# Side-chain changes in a nanobody against a Halobacillus DUF5082 protein

The starting design was a 116-residue nanobody that sat against a helical surface of its target, a DUF5082 domain-containing protein from Halobacillus. Every structure described here was computed, as was every verdict on binding, and none was measured.

Target sequence, possibly a single domain of the protein: MSLLLSILKQDRYQKERELAELQDCQRELANLQDELIQQQSRVGEPELSPNTWHGARANEFNGSREDMTDAYRDISKTQMNRAQDEVEQKIGQIRQQLGYLGHQIAAERRRMEEEEEGA

Starting nanobody: QVQLQESGGGLVQPGGSLRLSCAASGDISSIYSRGWYRQSPGKQRELVATILSSGIAGHVYSVKGRFTISRENAKNAWYLQMNSLKPEDTGVYYCHAAQRGQPDSWGQGTQVTVSS

Structure prediction before any mutation:
Amino acid sequence: MSLLLSILKQDRYQKERELAELQDCQRELANLQDELIQQQSRVGEPELSPNTWHGARANEFNGSREDMTDAYRDISKTQMNRAQDEVEQKIGQIRQQLGYLGHQIAAERRRMEEEEEGA
Amino acid sequence: QVQLQESGGGLVQPGGSLRLSCAASGDISSIYSRGWYRQSPGKQRELVATILSSGIAGHVYSVKGRFTISRENAKNAWYLQMNSLKPEDTGVYYCHAAQRGQPDSWGQGTQVTVSS
Repeated sequence: MSLLLSILKQDRYQKERELAELQDCQRELANLQDELIQQQSRVGEPELSPNTWHGARANEFNGSREDMTDAYRDISKTQMNRAQDEVEQKIGQIRQQLGYLGHQIAAERRRMEEEEEGA
Repeated sequence: QVQLQESGGGLVQPGGSLRLSCAASGDISSIYSRGWYRQSPGKQRELVATILSSGIAGHVYSVKGRFTISRENAKNAWYLQMNSLKPEDTGVYYCHAAQRGQPDSWGQGTQVTVSS
């Protein structure tokens, strides 16, 4: 058995597993982003205001609510998009590496067949 | 083109150790496998150990547990640590690189002699 062929196949197996894990991660990030966007709607909804609150307190409450809405928007759109882009980029890299491994495996199998015929 | 240069061979007693080094220069971007072959007197050149760019390494059964291939990315080098050497390990050792879209590259060889 060719040692090189054996470790090329092992590398392919490990990369196929890593690809599946990244694809799972990609789906989980998309689901989390959808959930955060849904919660953004609930964060922005009117809450029961205490009738005893006045001017400065009401302004502080509204300011805190706007800050929380902005934080949800940053997490759901900006930070999550960056994470999803990084995962997609890694998926692309692994797919390219799997393509290289396929060609290398085929080339090594041809070398082994030629050696058997010459033996 | 990639140029390979071996070092570290020599004469050693059975049970001794040697460390072979291979330095690579030139356009190394296409190398996907780095390895060591050996040719014993009267035999064909055989693969001894190989390591992929991913870090996955393999060794032939006759040297497993005694020889270890490793690489140092910062220096574009790879090594063969040979322990518990036996007379049957005697031969010329060649470093080797497999490349995408180019012929394999070989060093000129370094003699390893294990003798009482």

Residues are numbered sequentially along each chain, without an antibody numbering scheme.

CDR2 lay along the target's N-terminal helix. The binder's Thr50 rested against target Leu3 and Ile7, its Leu52 against Ile7, Leu8 and Asp11, and its Ile56 against Ile7, Gln10 and Asp11. Binder Ser54 hydrogen-bonded to that same aspartate, while framework Leu47 met target Leu3. The other loops reached a helical stretch near the target's C-terminus. Tyr32 of CDR1 touched target Gln104, and in CDR3, Arg100 leaned on target Tyr100 and Asp104 formed a salt bridge with target Arg111.

## p.Leu52Met

The p.Leu52Met mutation in CDR2 was predicted to be harmful relative to the start. Leucine had nestled against target Ile7, Leu8 and Asp11, but the methionine variant could not be placed reliably, leaving no new contacts to inspect. Both residues are hydrophobic, so leucine's compact, branched shape may have mattered. The starting design remained the running best.

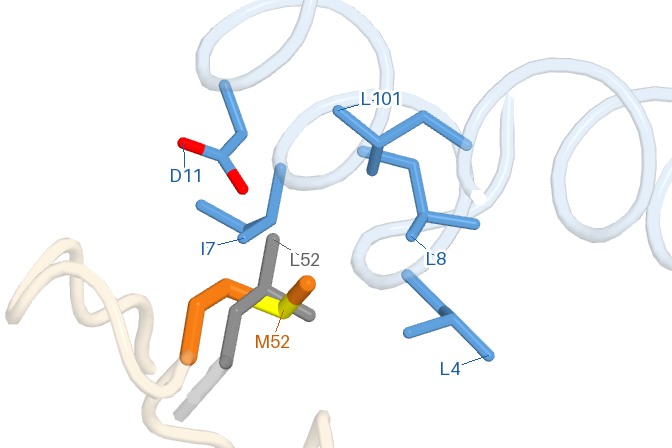
The p.Leu52Met site, with the old side chain gray, the new one orange and target Leu4, Ile7, Leu8, Asp11 and Leu101 blue. Only one of the repeated predictions is pictured each time, with dashes for its possible hydrogen bonds; the text counts only contacts that most of the models share.

## p.Arg100Met

With p.Arg100Met in CDR3, the modelled interaction got stronger. Arginine had lain against target Tyr100, whereas methionine settled against target His103 and Gln104, and binder Tyr32 picked up target Leu8. Methionine keeps a long, flexible chain but sheds the charge, which probably made it easier to bury against the helix. This variant became the running best.

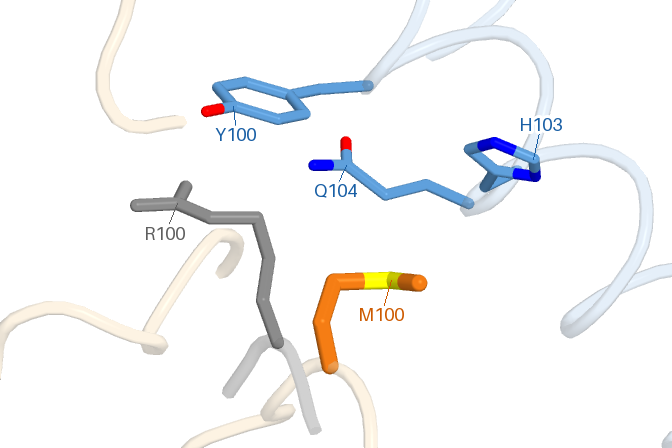
The p.Arg100Met site with target Tyr100, His103 and Gln104.

## p.Ser54Arg

The CDR2 mutation p.Ser54Arg was predicted to be severely damaging. Serine had hydrogen-bonded to target Asp11, and with arginine no dependable binding arrangement emerged. A positive charge near an aspartate looks attractive, but such a long side chain may have been unable to replace a short-range hydroxyl bond. Serine stayed.

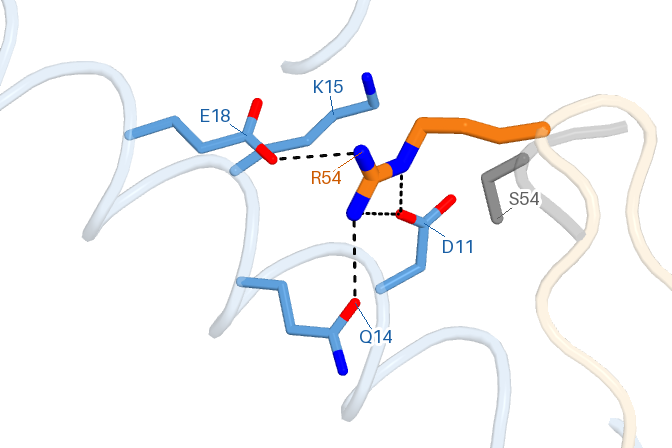
The p.Ser54Arg site with target Asp11, Gln14, Lys15 and Glu18.

## p.Ala57Thr

Also in CDR2, p.Ala57Thr weakened the modelled interaction. Alanine and threonine both merely grazed target Ile7, so the contacts did not explain the loss. The mutation was dropped.

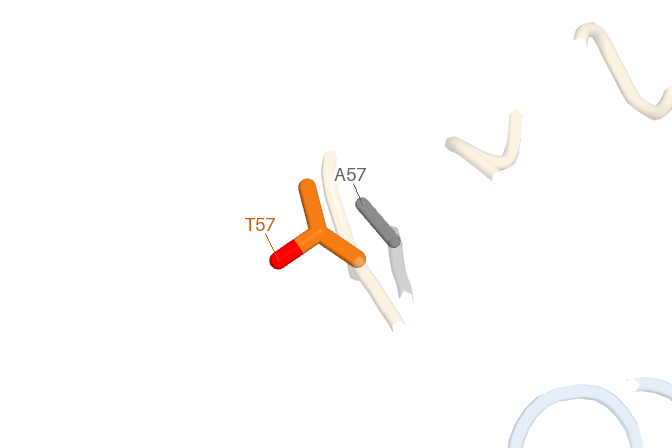
The p.Ala57Thr site, with no target residue near enough to draw.

## p.Ser33Ile

In CDR1, p.Ser33Ile was predicted to be advantageous. Serine had only brushed target Leu4, while isoleucine lay against target Tyr100 and Gln104. Its neighbour, binder Tyr32, left target Leu8 and Gln104 to hydrogen-bond with Asp11 and rest against Gln97 and Tyr100. Binder Met100 also let go of target Gln104.

The branched hydrophobic side chain seems to have supplied packing of its own while positioning Tyr32 to bridge both helical stretches. The variant took over as the running best.

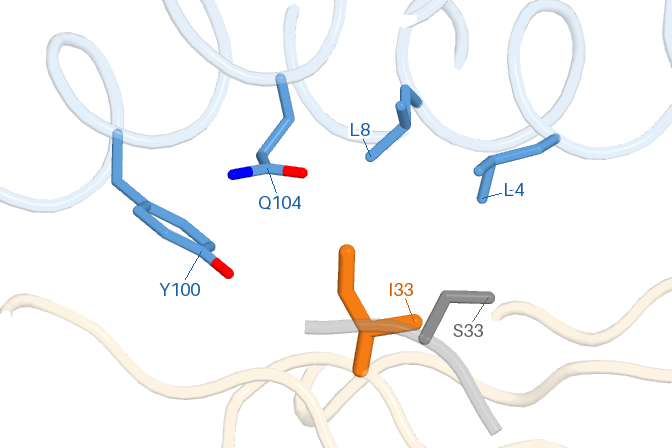
The p.Ser33Ile site with target Leu4, Leu8, Tyr100 and Gln104.

## p.Met100Leu

The modelled interaction became much weaker with p.Met100Leu. Methionine had by now settled against target Tyr100. Leucine kept that contact and added a backbone hydrogen bond to the same residue, but binder Tyr32 lost target Gln97. A shorter, branched side chain may have held CDR3 in a way that suited the neighbouring loop less well. Methionine was retained.

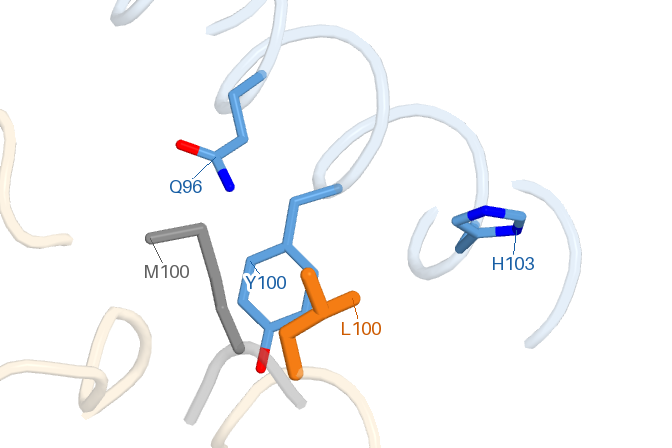
The p.Met100Leu site with target Gln96, Tyr100 and His103.

## p.Gln102Gly

Removing a CDR3 side chain through p.Gln102Gly was predicted to be helpful. Neither residue made lasting contact with the target, but binder Met100 gained target Gln97, while binder Ile33 gave up target Gln104. The benefit was presumably indirect, since glycine permits backbone angles that could have let the loop seat its methionine better. This became the new running best.

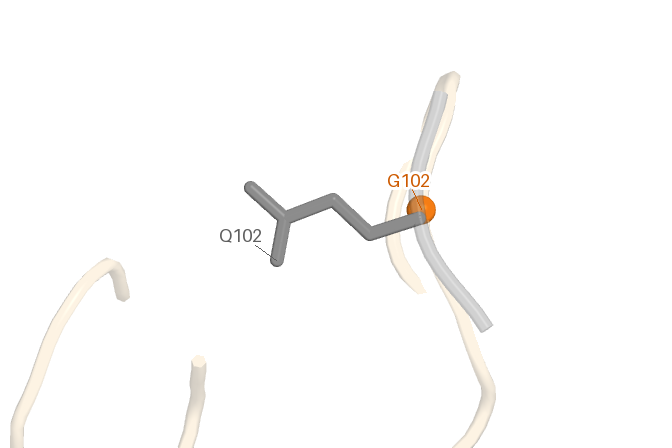
The p.Gln102Gly site, with no target residue close enough to be shown.

## p.Gln99Leu

The CDR3 mutation p.Gln99Leu was predicted to be harmless, with no clear gain. Like glutamine, leucine only skimmed target Tyr100, although binder Met100 added a contact with target Gln96. The position apparently lay too far toward the edge for extra hydrophobicity to count. The running best kept its glutamine.

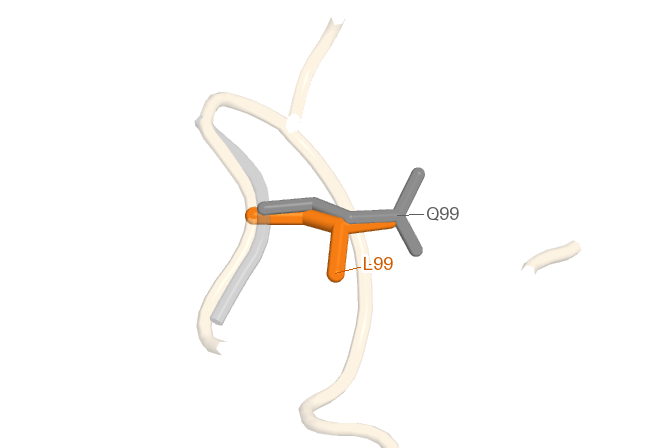
The p.Gln99Leu site, drawn without target residues because none lies close enough.

## p.Ala98Leu

Enlarging the preceding CDR3 residue with p.Ala98Leu was predicted to be harmful. Alanine had been in marginal contact with target Tyr100, and leucine made similarly faint contact with Tyr100 and Gln104. Binder Met100 again reached target Gln96. The added bulk found little to bury itself against and may have crowded the binder's own loops, so it was not adopted.

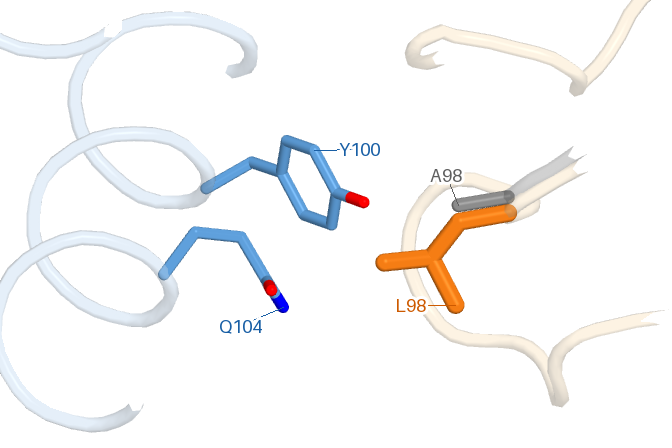
The p.Ala98Leu site with target Tyr100 and Gln104.

## p.Tyr32Glu

With p.Tyr32Glu in CDR1, the modelled interaction got weaker. Tyrosine had hydrogen-bonded to target Asp11 while lying against Gln97 and Tyr100, and glutamate preserved only the Tyr100 contact. It lacks both the broad ring and the hydroxyl donor, and its negative charge would be an unlikely partner for an aspartate. Tyrosine stayed in place.

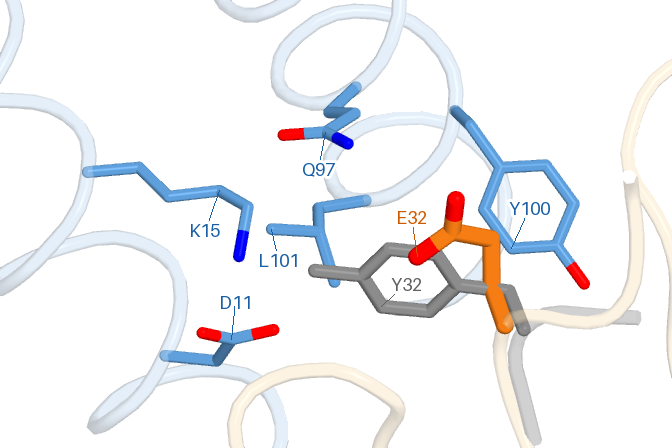
The p.Tyr32Glu site with target Asp11, Lys15, Gln97, Tyr100 and Leu101.

## p.Leu52Tyr

An aromatic residue in CDR2, p.Leu52Tyr, was predicted to be highly damaging. As with methionine, no trustworthy placement was found for the variant. The space that leucine occupied against target Ile7, Leu8 and Asp11 was probably too tight for a rigid ring with a polar tip. The running best was unchanged.

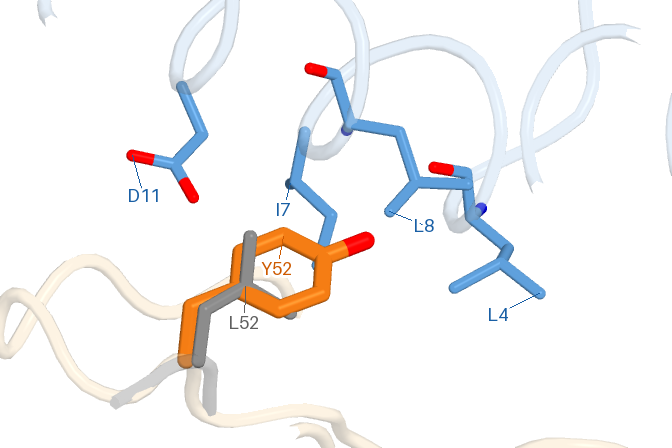
The p.Leu52Tyr variant laid onto the earlier design's pose, with target Leu4, Ile7, Leu8 and Asp11.

## p.Ile33Phe

In CDR1, p.Ile33Phe left the modelled interaction weaker. Isoleucine had touched target Tyr100, and phenylalanine spread further, to Leu4, Leu8 and Gln104, while binder Met100 gained target Gln96. However, binder Thr50 lost target Leu3 and binder Leu52 lost target Leu8. The ring seems to have won its wider footprint by nudging CDR2 away from its helix. Isoleucine was kept.

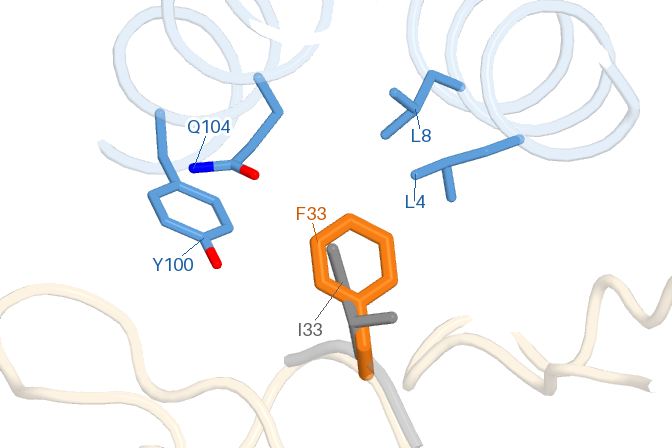
The p.Ile33Phe site with target Leu4, Leu8, Tyr100 and Gln104.

## p.Ile33Ser

The reversion p.Ile33Ser was predicted to be very harmful. Serine touched target Leu4 in place of Tyr100, and binder Tyr32 lost its hydrogen bond to target Asp11 along with its hold on Gln97 and Tyr100. Binder Tyr32 and Met100 both returned to target Gln104. This largely undid the earlier rearrangement, supporting the idea that isoleucine held its neighbour in position. The reversion was discarded.

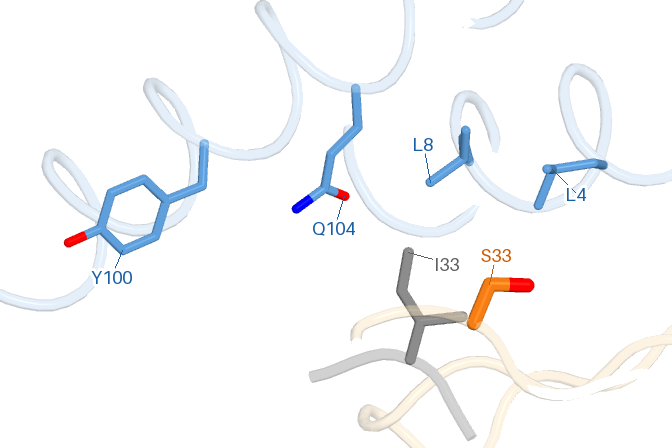
The p.Ile33Ser site with target Leu4, Leu8, Tyr100 and Gln104.

## p.Ala98Ile

In CDR3, p.Ala98Ile was predicted to be damaging. Isoleucine came only fleetingly against target Tyr100, as alanine had, while binder Ile33 shifted from target Tyr100 to Leu4 and Gln104. Together with the leucine result, this suggested that bulk here disturbed the surrounding loops without adding useful interface. Alanine remained.

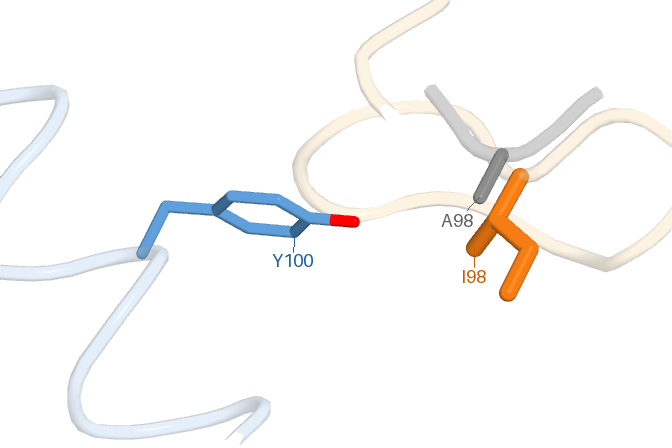
The p.Ala98Ile site with target Tyr100.

## p.Leu52Val

The shorter CDR2 side chain of p.Leu52Val was predicted to be tolerated, about level with the running best. Valine retained target Ile7 and Asp11 but no longer reached Leu8, and binder Met100 gained target Gln96. A compact, branched hydrocarbon appeared to be enough, with the Leu8 contact dispensable. In the absence of a gain, leucine was carried forward.

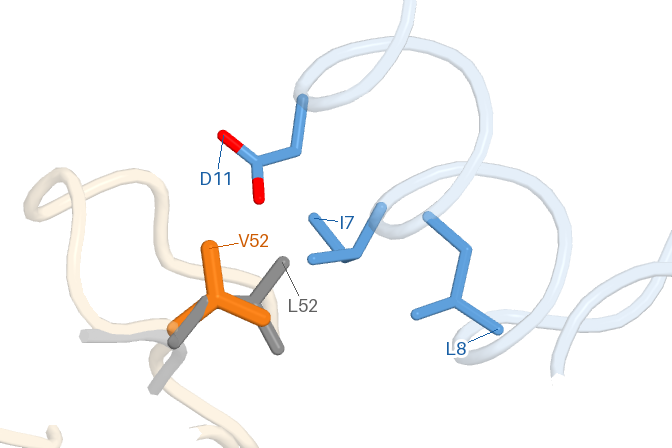
The p.Leu52Val site with target Ile7, Leu8 and Asp11.

## p.Gly102Arg

The modelled interaction weakened sharply with p.Gly102Arg. Arginine engaged the target no more consistently than glycine had, yet CDR1 rearranged. Binder Tyr32 exchanged its Asp11 hydrogen bond and Gln97 contact for target Gln104, and binder Ile33 lost target Tyr100. Since glutamine had also fared worse than glycine, this part of CDR3 probably needed backbone freedom or simply room. Glycine was retained.

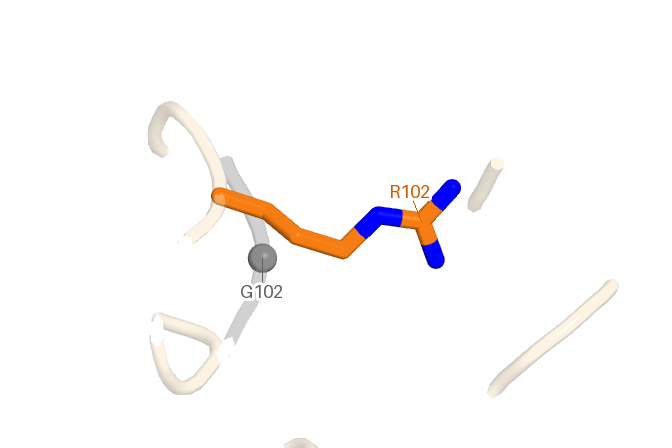
The p.Gly102Arg site, with the old binder laid onto the new pose and no target residue near enough to draw.

## p.Ser54Arg on the updated background

Tried in the current running best, p.Ser54Arg was predicted to be harmful, though less severely than before. This time the complex could be modelled. Arginine gave up serine's hydrogen bond to target Asp11 and formed a salt bridge with target Glu18, which brought it close to the like charge of target Lys15. The new ion pair apparently could not offset the lost bond and the repulsion, and serine was kept.

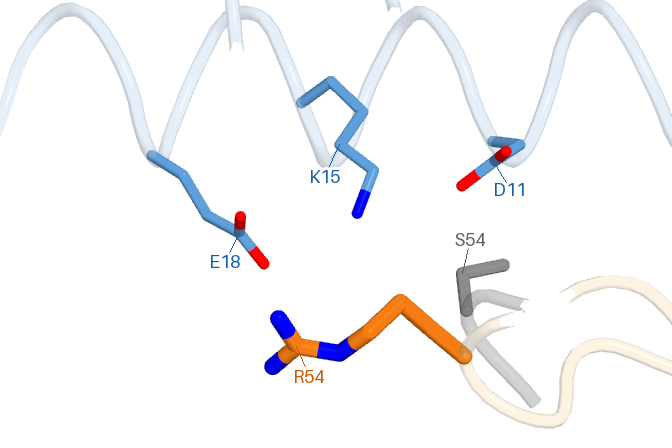
The p.Ser54Arg site with target Asp11, Lys15 and Glu18.

## p.Met100Gly

Stripping a CDR3 side chain with p.Met100Gly made the modelled interaction far weaker. Methionine had covered target Gln97 and Tyr100, whereas glycine scarcely reached Tyr100 and Gln104. Binder Tyr32 also lost target Gln97, and binder Ile33 slid from target Tyr100 to Leu4. Methionine thus seemed both to pack directly and to support CDR1, and it stayed.

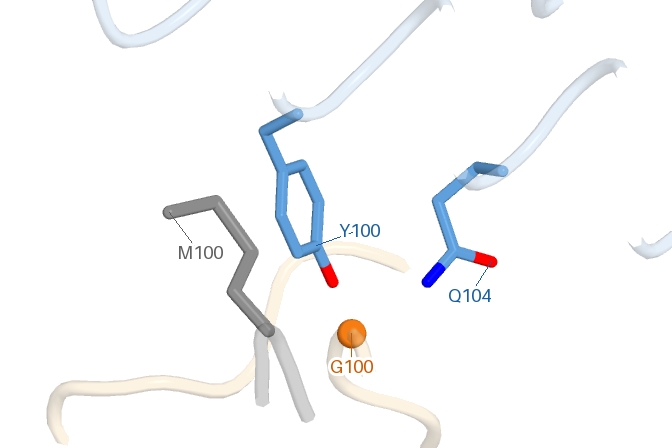
The p.Met100Gly site, with the old binder laid onto the new pose and target Tyr100 and Gln104 shown.

## p.Leu52Thr

In CDR2, p.Leu52Thr was predicted to be strongly damaging. Threonine kept target Ile7 and Asp11, lost Leu8 and formed its own hydrogen bond to Asp11. Meanwhile binder Tyr32 lost its bond to that aspartate and moved from target Gln97 to Gln104, and binder Ile33 traded target Tyr100 for Leu8.

Valine is nearly the same shape and had been tolerated, which pointed to the hydroxyl as the problem. It may have competed with Tyr32 for Asp11, or been costly to bury beside Ile7. Leucine was retained.

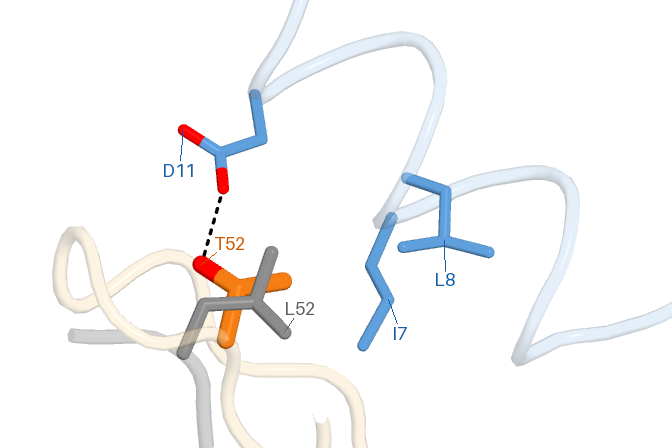
The p.Leu52Thr site with target Ile7, Leu8 and Asp11.

## The final design

The best design overall was p.Ser33Ile/p.Arg100Met/p.Gln102Gly. Its modelled interaction was far stronger than that of the start, and its interface was predicted with confidence. The original CDR2 and framework contacts persisted, while the salt bridge from binder Asp104 to target Arg111 no longer featured.

Final nanobody: QVQLQESGGGLVQPGGSLRLSCAASGDISSIYIRGWYRQSPGKQRELVATILSSGIAGHVYSVKGRFTISRENAKNAWYLQMNSLKPEDTGVYYCHAAQMGGPDSWGQGTQVTVSS

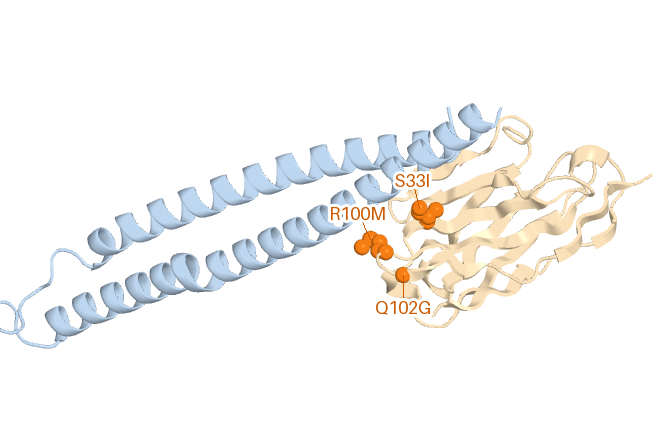
The whole final complex, with the target pale blue, the binder pale orange and the side chains that differ from the start as orange spheres.

## What this target wants from a binder

The predictions favored a binder that spanned both helical stretches. On the N-terminal one, binder Leu47, Thr50, Leu52 and Ile56 covered the surface around target Leu3, Ile7 and Leu8. Of these, only position 52 was varied, and it preferred a compact, branched hydrophobic residue, leucine or valine. Target Asp11 was best served by hydroxyls from binder Ser54 and Tyr32.

On the other stretch, the predictions favored clustering binder Tyr32, Ile33 and Met100 around target Tyr100, with Tyr32 and Met100 also reaching Gln97. Position 32 did best with tyrosine's ring and hydroxyl, position 33 with a medium-sized aliphatic side chain, and position 100 with a long, flexible, uncharged one. Away from the main contacts, the models preferred alanine at binder positions 57 and 98 and glycine at 102, while 99 accepted glutamine or leucine.

The changes they disfavored were a longer, aromatic or polar residue at binder position 52, serine or phenylalanine at 33, leucine or glycine at 100, bulk at 98, and new charges at 32, 54 or 102. An added hydrogen bond, salt bridge or wider footprint was no guarantee of a predicted gain, especially when it came at the expense of the existing contacts of CDR1 and CDR2.